Designing an antibody Fv against an Alicyclobacillus DUF5348 protein

The target is a DUF5348 domain-containing protein from Alicyclobacillus: MRVRKAPMAYDQDLWRWVVEGRDAWYSMRAGEDIEIHLGTTSIRGTIHRDEFWSWYIVVNGVPLGLISGKRYTVTITI

The starting Fv, with VH and VL each numbered sequentially, is: VH: EVQLQQSGPELVKPGASVKMSCKASGYTSTDSIINWVKQSHGKSLEWIGRIYAENGIAFYNQKFKGKATLTVDKSSRTAHMELRSLTSADSALYFCVRTDLDREIGIQYWGQGTTVTVSS VL: DILLTQSPAILSVSPGERVSFSCRASQSVSKKLHWYQQRTNGSPRLVIKYASILNSGIPSRFSGSGSGTDFTLSINSVESEDIADYYCQQMSKSPVTFGGGTKLEIK

All the structures and effects described here are predictions from a model, and none has been checked by experiment.

1. What happens when the starting design, our first template, takes VH R50T in CDR-H2 and VL Y50F in CDR-L2? It is predicted to bind much more weakly, so neither change is kept. VH Arg50 forms a salt bridge with target Asp13, which the short, neutral threonine hardly reaches. VL Phe50 still lies against target Trp25, as the tyrosine does, making the lost charge pair the likelier cause.

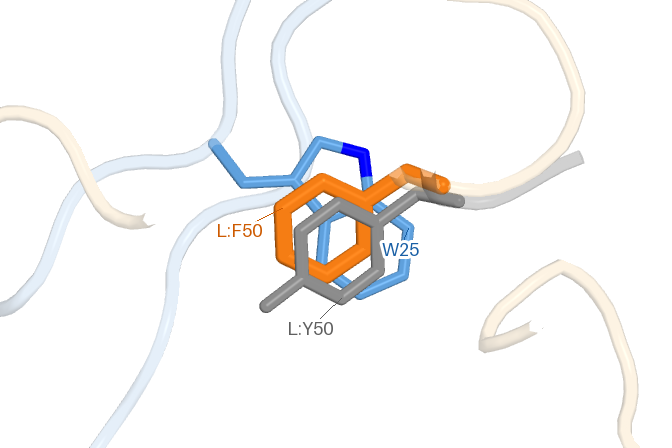
VL Y50F beside target Trp25, with the old side chain in gray, the new one in orange and the target in blue. Only one of the repeated predictions is pictured each time, with dashes for its possible hydrogen bonds; the text counts only contacts that most of the models share.

2. How does the template respond to VH D102G/E104Q in CDR-H3 with VL K31P in CDR-L1? Predicted binding is much weaker, and the template stands. The contacts offer little explanation: VH Gly102 keeps the backbone hydrogen bond to target Ser27, VH Gln104 still meets target Ala24 and Tyr26, and VL Pro31 stays on target Trp25. Glycine and proline may alter loop flexibility, or the lost charges may matter.

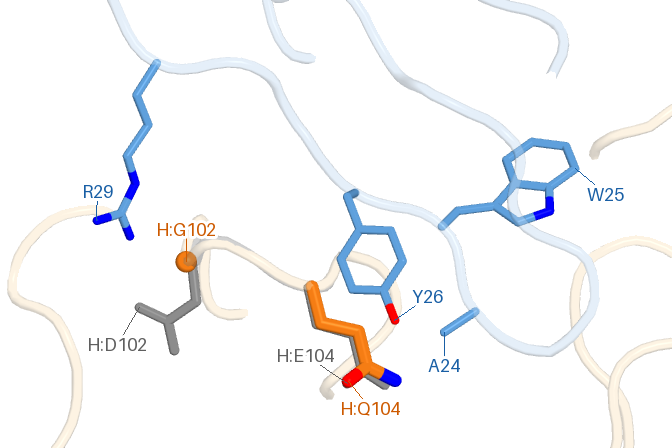
VH D102G/E104Q with target Ala24, Trp25, Tyr26 and Arg29.

3. What about VH D31F/L101F, in CDR-H1 and CDR-H3, plus VL I53L in CDR-L2? This variant is predicted to bind about as tightly as the template and is not adopted. VH Phe31 trades a salt bridge with target Arg16 for packing against it. VH Phe101 preserves contact with target Leu14 and Arg16, and VL Leu53 still covers target Asp23, Ala24 and Trp25. These sites seem tolerant, though gains and losses could be cancelling.

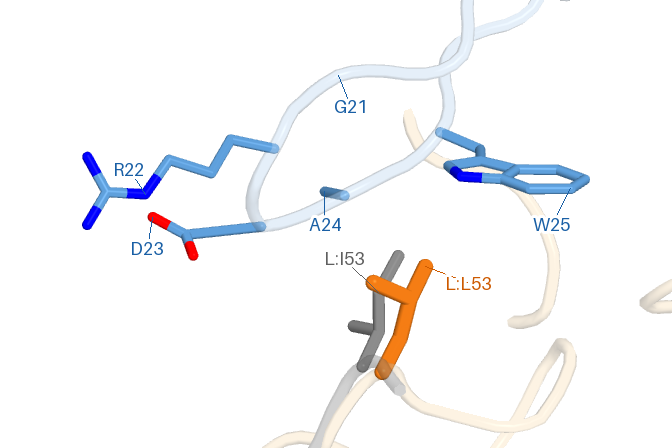
VL I53L alongside the target stretch from Gly21 to Trp25.

4. What comes of pairing VH F59L in CDR-H2 with VL Y50M? The pair is predicted to bind far more weakly and is dropped. VH Phe59 rests against target Trp15, whereas leucine only grazes it. VL Met50 still reaches target Trp25, but without a ring. Both changes remove an aromatic partner from a target tryptophan, suggesting that a broad, flat side chain matters at one or both sites.

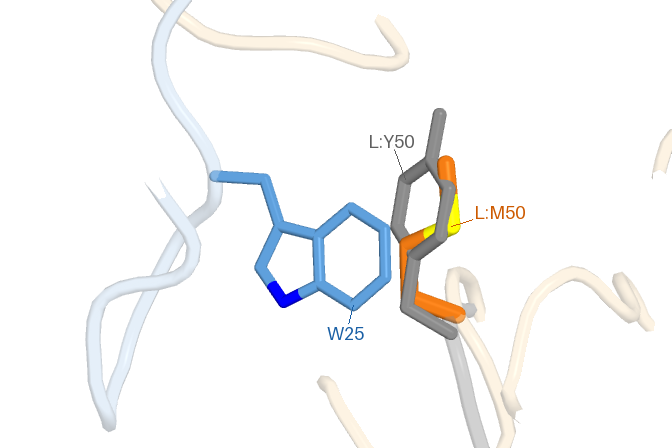
VL Y50M next to target Trp25.

5. How do VH Y52W/I105Y, in CDR-H2 and CDR-H3, fare? The model predicts much weaker binding, so the template is unchanged. In the template, VH Tyr52 contacts target Asp13 and Trp15, while VH Ile105 sits among target Leu14, Val18, Trp25 and Ser27. The variant cannot be placed reliably on the target, leaving its contacts unknown. One or both of the larger side chains may simply not fit.

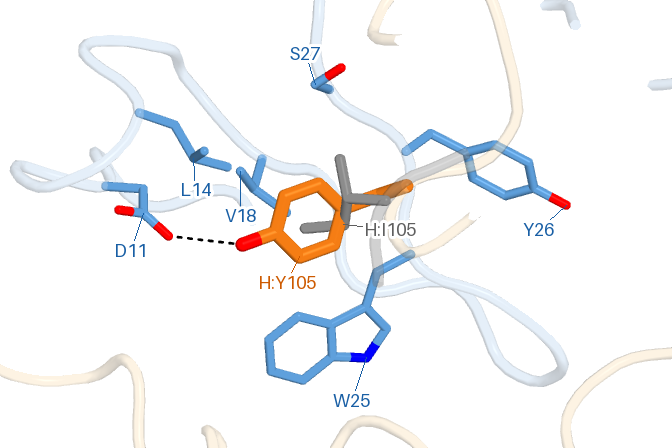
VH I105Y with target residues including Leu14, Val18 and Trp25.

6. What do VH Y52F/E104V/I105L do together? The design is predicted to bind more tightly and becomes the template. VH Phe52 gives up the hydrogen bond to the backbone of target Asp13 and lies against target Leu14 and Trp15. VH Val104 keeps target Tyr26 but leaves Ala24. VH Leu105 retains the isoleucine's contacts, including a backbone hydrogen bond with target Trp25, and adds target Tyr26. Elsewhere, VH Glu54 gains a salt bridge with target Arg49. A better nonpolar fit is plausible, though no single change can take the credit.

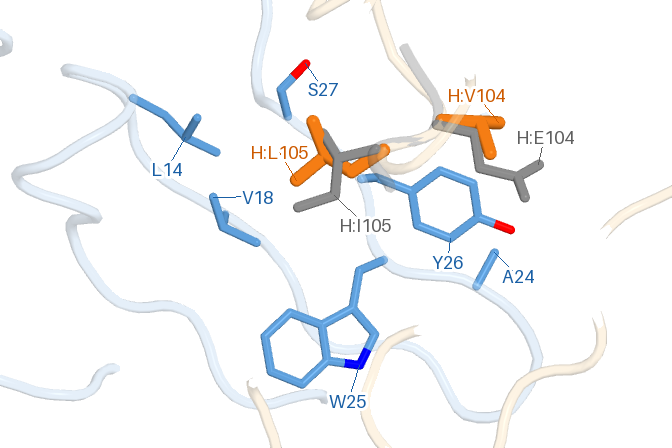
VH E104V/I105L with target Leu14, Val18 and Ala24 through Ser27.

7. Where does VH F52Y/L105M take this template? It is expected to bind more weakly, and the changes are set aside. VH Met105 reaches the same target residues as leucine. VH Tyr52 regains its hydrogen bond to target Asp13 but leaves target Leu14, and VH Glu54 loses its contacts with target Arg49 and Trp53. An added hydrogen bond need not pay off when the surrounding contacts shift.

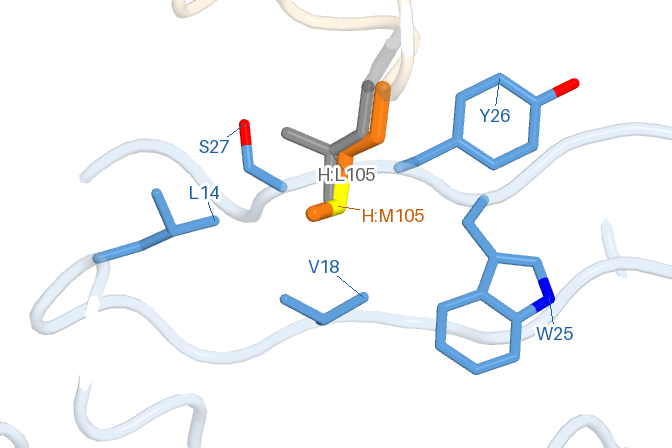
VH L105M among target Leu14, Val18, Trp25, Tyr26 and Ser27.

8. What is the effect of VH R50Y/R103S, in CDR-H2 and CDR-H3? Computed binding weakens, so both arginines stay. VH Tyr50 hydrogen-bonds to the backbone of target Asp13 but cannot form the salt bridge. VH Ser103 keeps the backbone pairing with target Ser27, yet loses the salt bridge to target Glu32 and contact with target Tyr26 and Ile78. Long, positive side chains probably suit these acidic partners better.

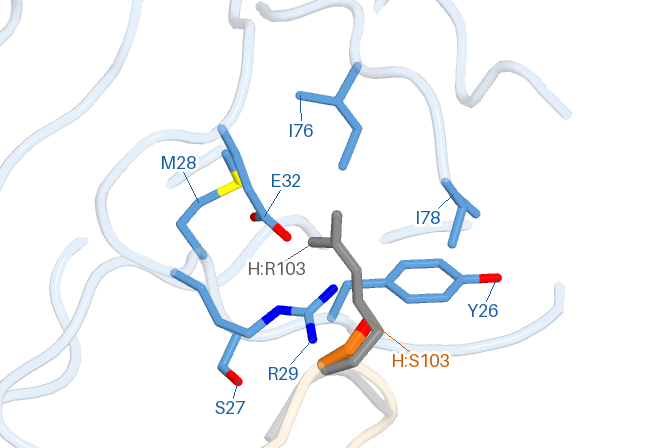
VH R103S with target residues including Tyr26, Ser27, Glu32 and Ile78.

9. And if CDR-H2 takes VH G56D/I57G? The result is predicted to bind more weakly and is not carried forward. VH position 56 has no lasting contact with the target as either residue. VH Ile57, however, leans on target Trp15, and glycine has no side chain to do so. That loss may explain the outcome, along with VH Arg103 slipping away from target Tyr26 and Ile78.

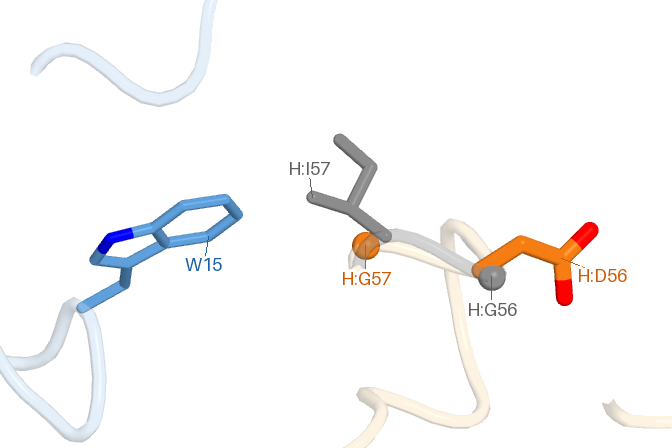
VH G56D/I57G near target Trp15.

10. How does VH L101W work out with VL I53G? Binding is modelled as far weaker, and the template remains. VH Leu101 normally touches target Leu14 and Arg16, and VL Ile53 touches target Asp23 and Ala24, but the variant yields no dependable bound structure. Since phenylalanine at VH 101 appears tolerated in step 3, tryptophan may exceed the available room, or losing the VL side chain may be the problem.

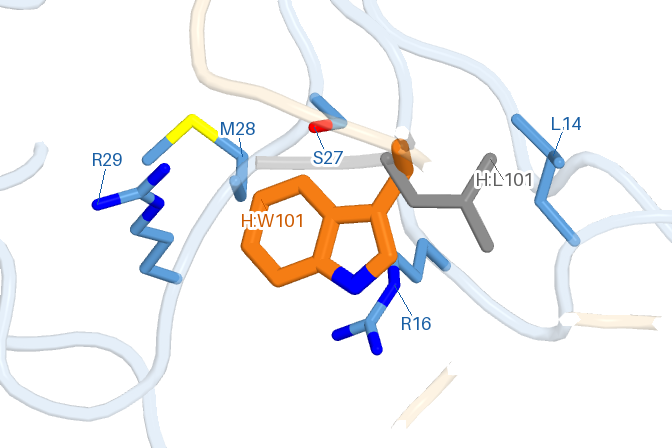
VH L101W with target Leu14, Arg16, Ser27, Met28 and Arg29.

11. What follows from VH R50H/F52V together with VL S94H in CDR-L3? This design is predicted to bind much more weakly and is discarded. VL His94 preserves the serine's hydrogen bond to target Asp13. The shorter VH His50 and Val52 both fall out of steady contact, giving up the salt bridge to target Asp13 and the packing against target Leu14 and Trp15. The VH changes therefore look more responsible.

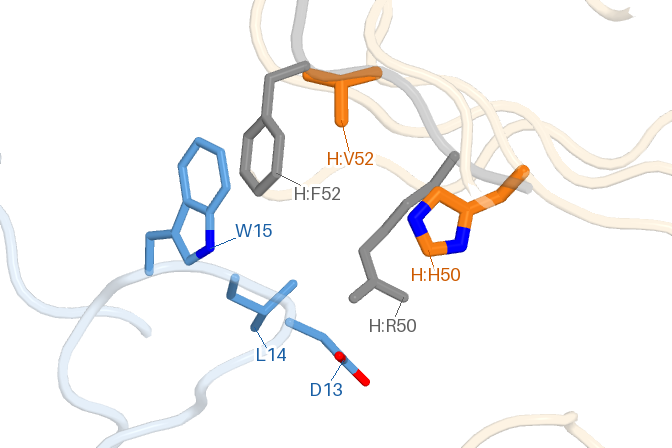
VH R50H/F52V with target Asp13, Leu14 and Trp15.

12. What does CDR-H3 make of VH T99I/L105I? The prediction is weaker binding, leaving the template in place. VH position 99 makes no stable target contact before or after. VH Ile105 keeps the backbone hydrogen bond with target Trp25 but loses target Leu14 and Tyr26. Isoleucine branches closer to the backbone than leucine, so shape may matter here, although an indirect effect of VH Ile99 is also possible.

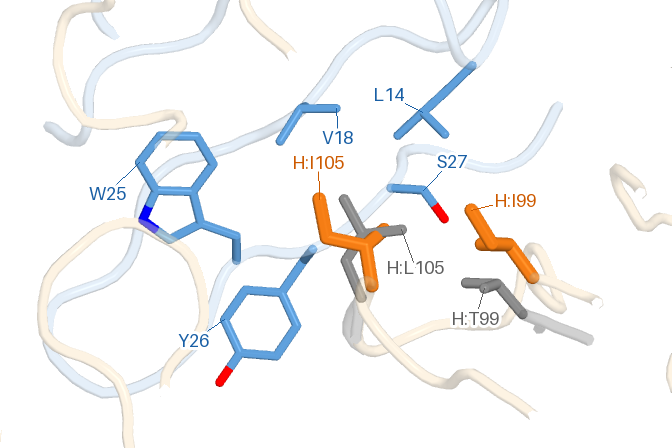
VH T99I/L105I with target Leu14, Val18 and Trp25 through Ser27.

13. How about VH R50W/N55L/L105G, spanning CDR-H2 and CDR-H3? The variant is expected to bind far more weakly and is not kept. The changes remove the arginine that pairs with target Asp13, the asparagine that touches target Trp53 and the leucine nestled by target Leu14 and Val18. No trustworthy arrangement of the complex emerges, so the new contacts cannot be read, and any of these losses could contribute.

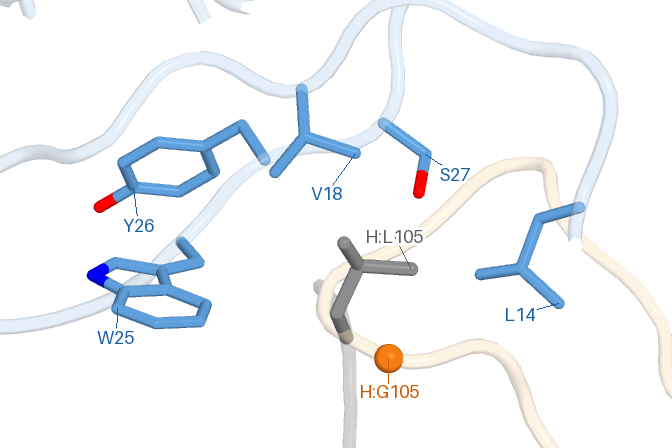
VH L105G amid target Leu14, Val18, Trp25, Tyr26 and Ser27.

14. What results from VH I57T/L101K? Much weaker binding is predicted, and the template carries on. VH Thr57 still touches target Trp15. VH Lys101 stays against target Arg16 but loses target Leu14, and its backbone hydrogen bond moves from target Ser27 to Arg29. A likely reading is that a positive charge is poorly placed near these target arginines, especially at the cost of a nonpolar contact.

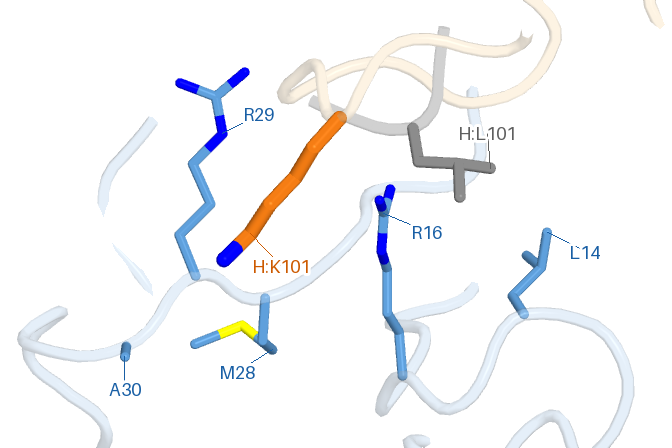
VH L101K with target residues including Leu14, Arg16 and Arg29.

15. What happens with VH T30D/T99E, in CDR-H1 and CDR-H3? The design is predicted to bind more tightly, and both changes enter the template. Neither position is in steady contact with the target before or after, and the only contact to change is a lost one, between VH Ile33 and target Leu14. The contacts thus do not explain the gain. Longer-range attraction to the target's arginines or an effect on loop shape is conceivable.

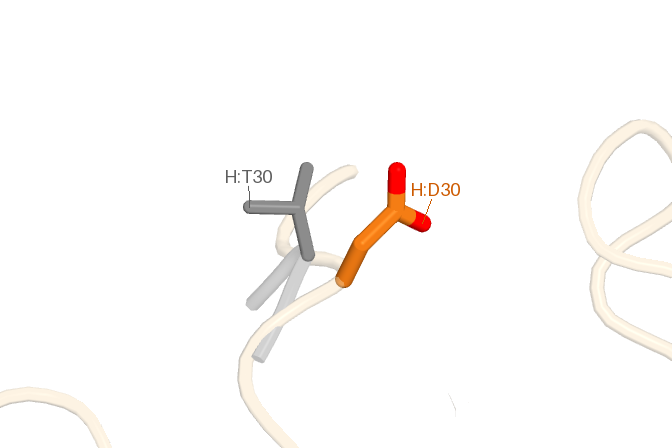
VH T30D, with no target residue near enough to be drawn.

16. How does this template take VH D30T/F52Y/L105I? It is predicted to bind much more weakly, so these returns to starting residues are rejected. VH Thr30, like the aspartate, has no steady target contact. VH Tyr52 adds a hydrogen bond to the backbone of target Asp13, while VL Ser94 loses its own bond to that residue. VH Ile105 again misses target Tyr26. This fits the preferences suggested by steps 6, 7 and 12, without separating the changes.

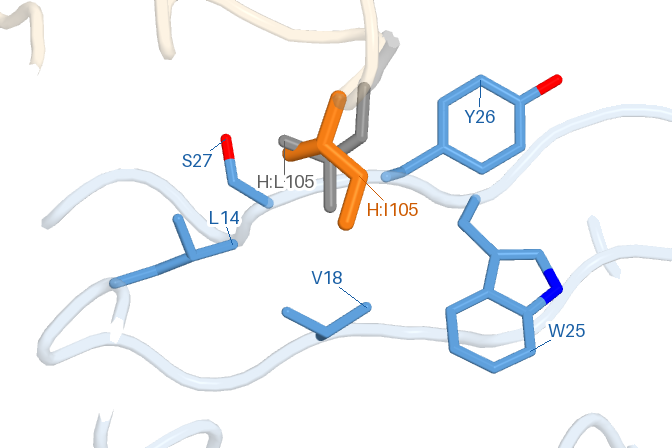
VH L105I beside target Leu14, Val18, Trp25, Tyr26 and Ser27.

17. What do VH L105N and VL I53G bring? Modelled binding is far weaker, and the template is retained. VH Asn105 keeps the backbone pairing with target Trp25 and hydrogen-bonds to target Ser27, but abandons target Leu14 and Val18. VL Gly53 loses target Asp23 and Ala24, and VH Arg103 loses its backbone pairing with target Ser27. The new polar contacts apparently cannot make up for these losses.

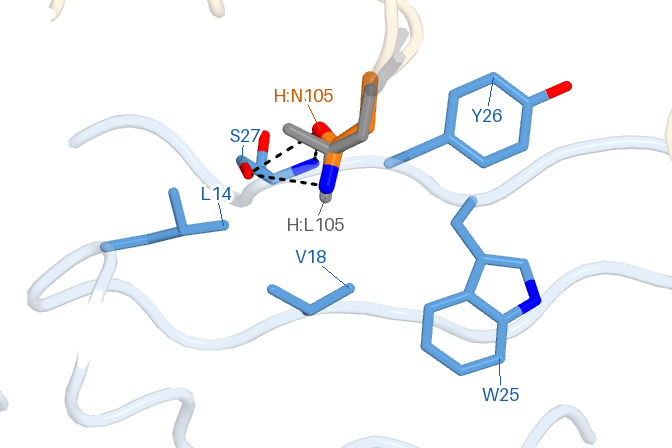
VH L105N with target Leu14, Val18 and Trp25 through Ser27.

The best design overall is the template from step 15, which carries VH T30D/Y52F/T99E/E104V/I105L with VL unchanged and is predicted to bind more tightly than the start. Its sequence is: VH: EVQLQQSGPELVKPGASVKMSCKASGYTSDDSIINWVKQSHGKSLEWIGRIFAENGIAFYNQKFKGKATLTVDKSSRTAHMELRSLTSADSALYFCVREDLDRVLGIQYWGQGTTVTVSS VL: DILLTQSPAILSVSPGERVSFSCRASQSVSKKLHWYQQRTNGSPRLVIKYASILNSGIPSRFSGSGSGTDFTLSINSVESEDIADYYCQQMSKSPVTFGGGTKLEIK

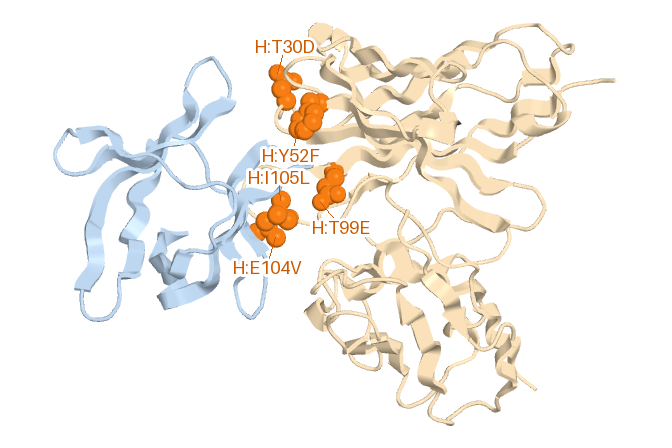
The whole final complex, with the target in pale blue, the binder in pale orange and side chains that differ from the start as orange spheres.

For this target, the predictions favor a CDR-H3 that pairs its backbone with target Trp25 and Ser27 while covering the nearby nonpolar surface. Leucine looks best suited to VH 105, where it reaches target Leu14, Val18 and Tyr26. VH 101 appears to want leucine or perhaps phenylalanine, and valine serves at VH 104. Around target Trp15, the favored residues are VH Phe52, Ile57 and Phe59, while VL Tyr50 lies against target Trp25 and VL Ile53 against target Asp23 and Ala24.

The predictions also favor keeping the surrounding charge pairs, particularly VH Arg50 with target Asp13 and VH Arg103 with target Glu32. In the final model, VH Asp31, Glu54 and Asp102 pair with target Arg16, Arg49 and Arg29 respectively, and VL Lys32 pairs with target Asp11. Acidic residues at VH 30 and 99 are favored together, despite making no steady contact.

Because every step combines changes, the warnings for individual positions are inferences. The predictions argue against replacing VH Arg50 or Arg103, trimming the side chains around the target's Trp15 and Trp25, putting lysine or tryptophan at VH 101, and making VH 105 aromatic, polar or very small.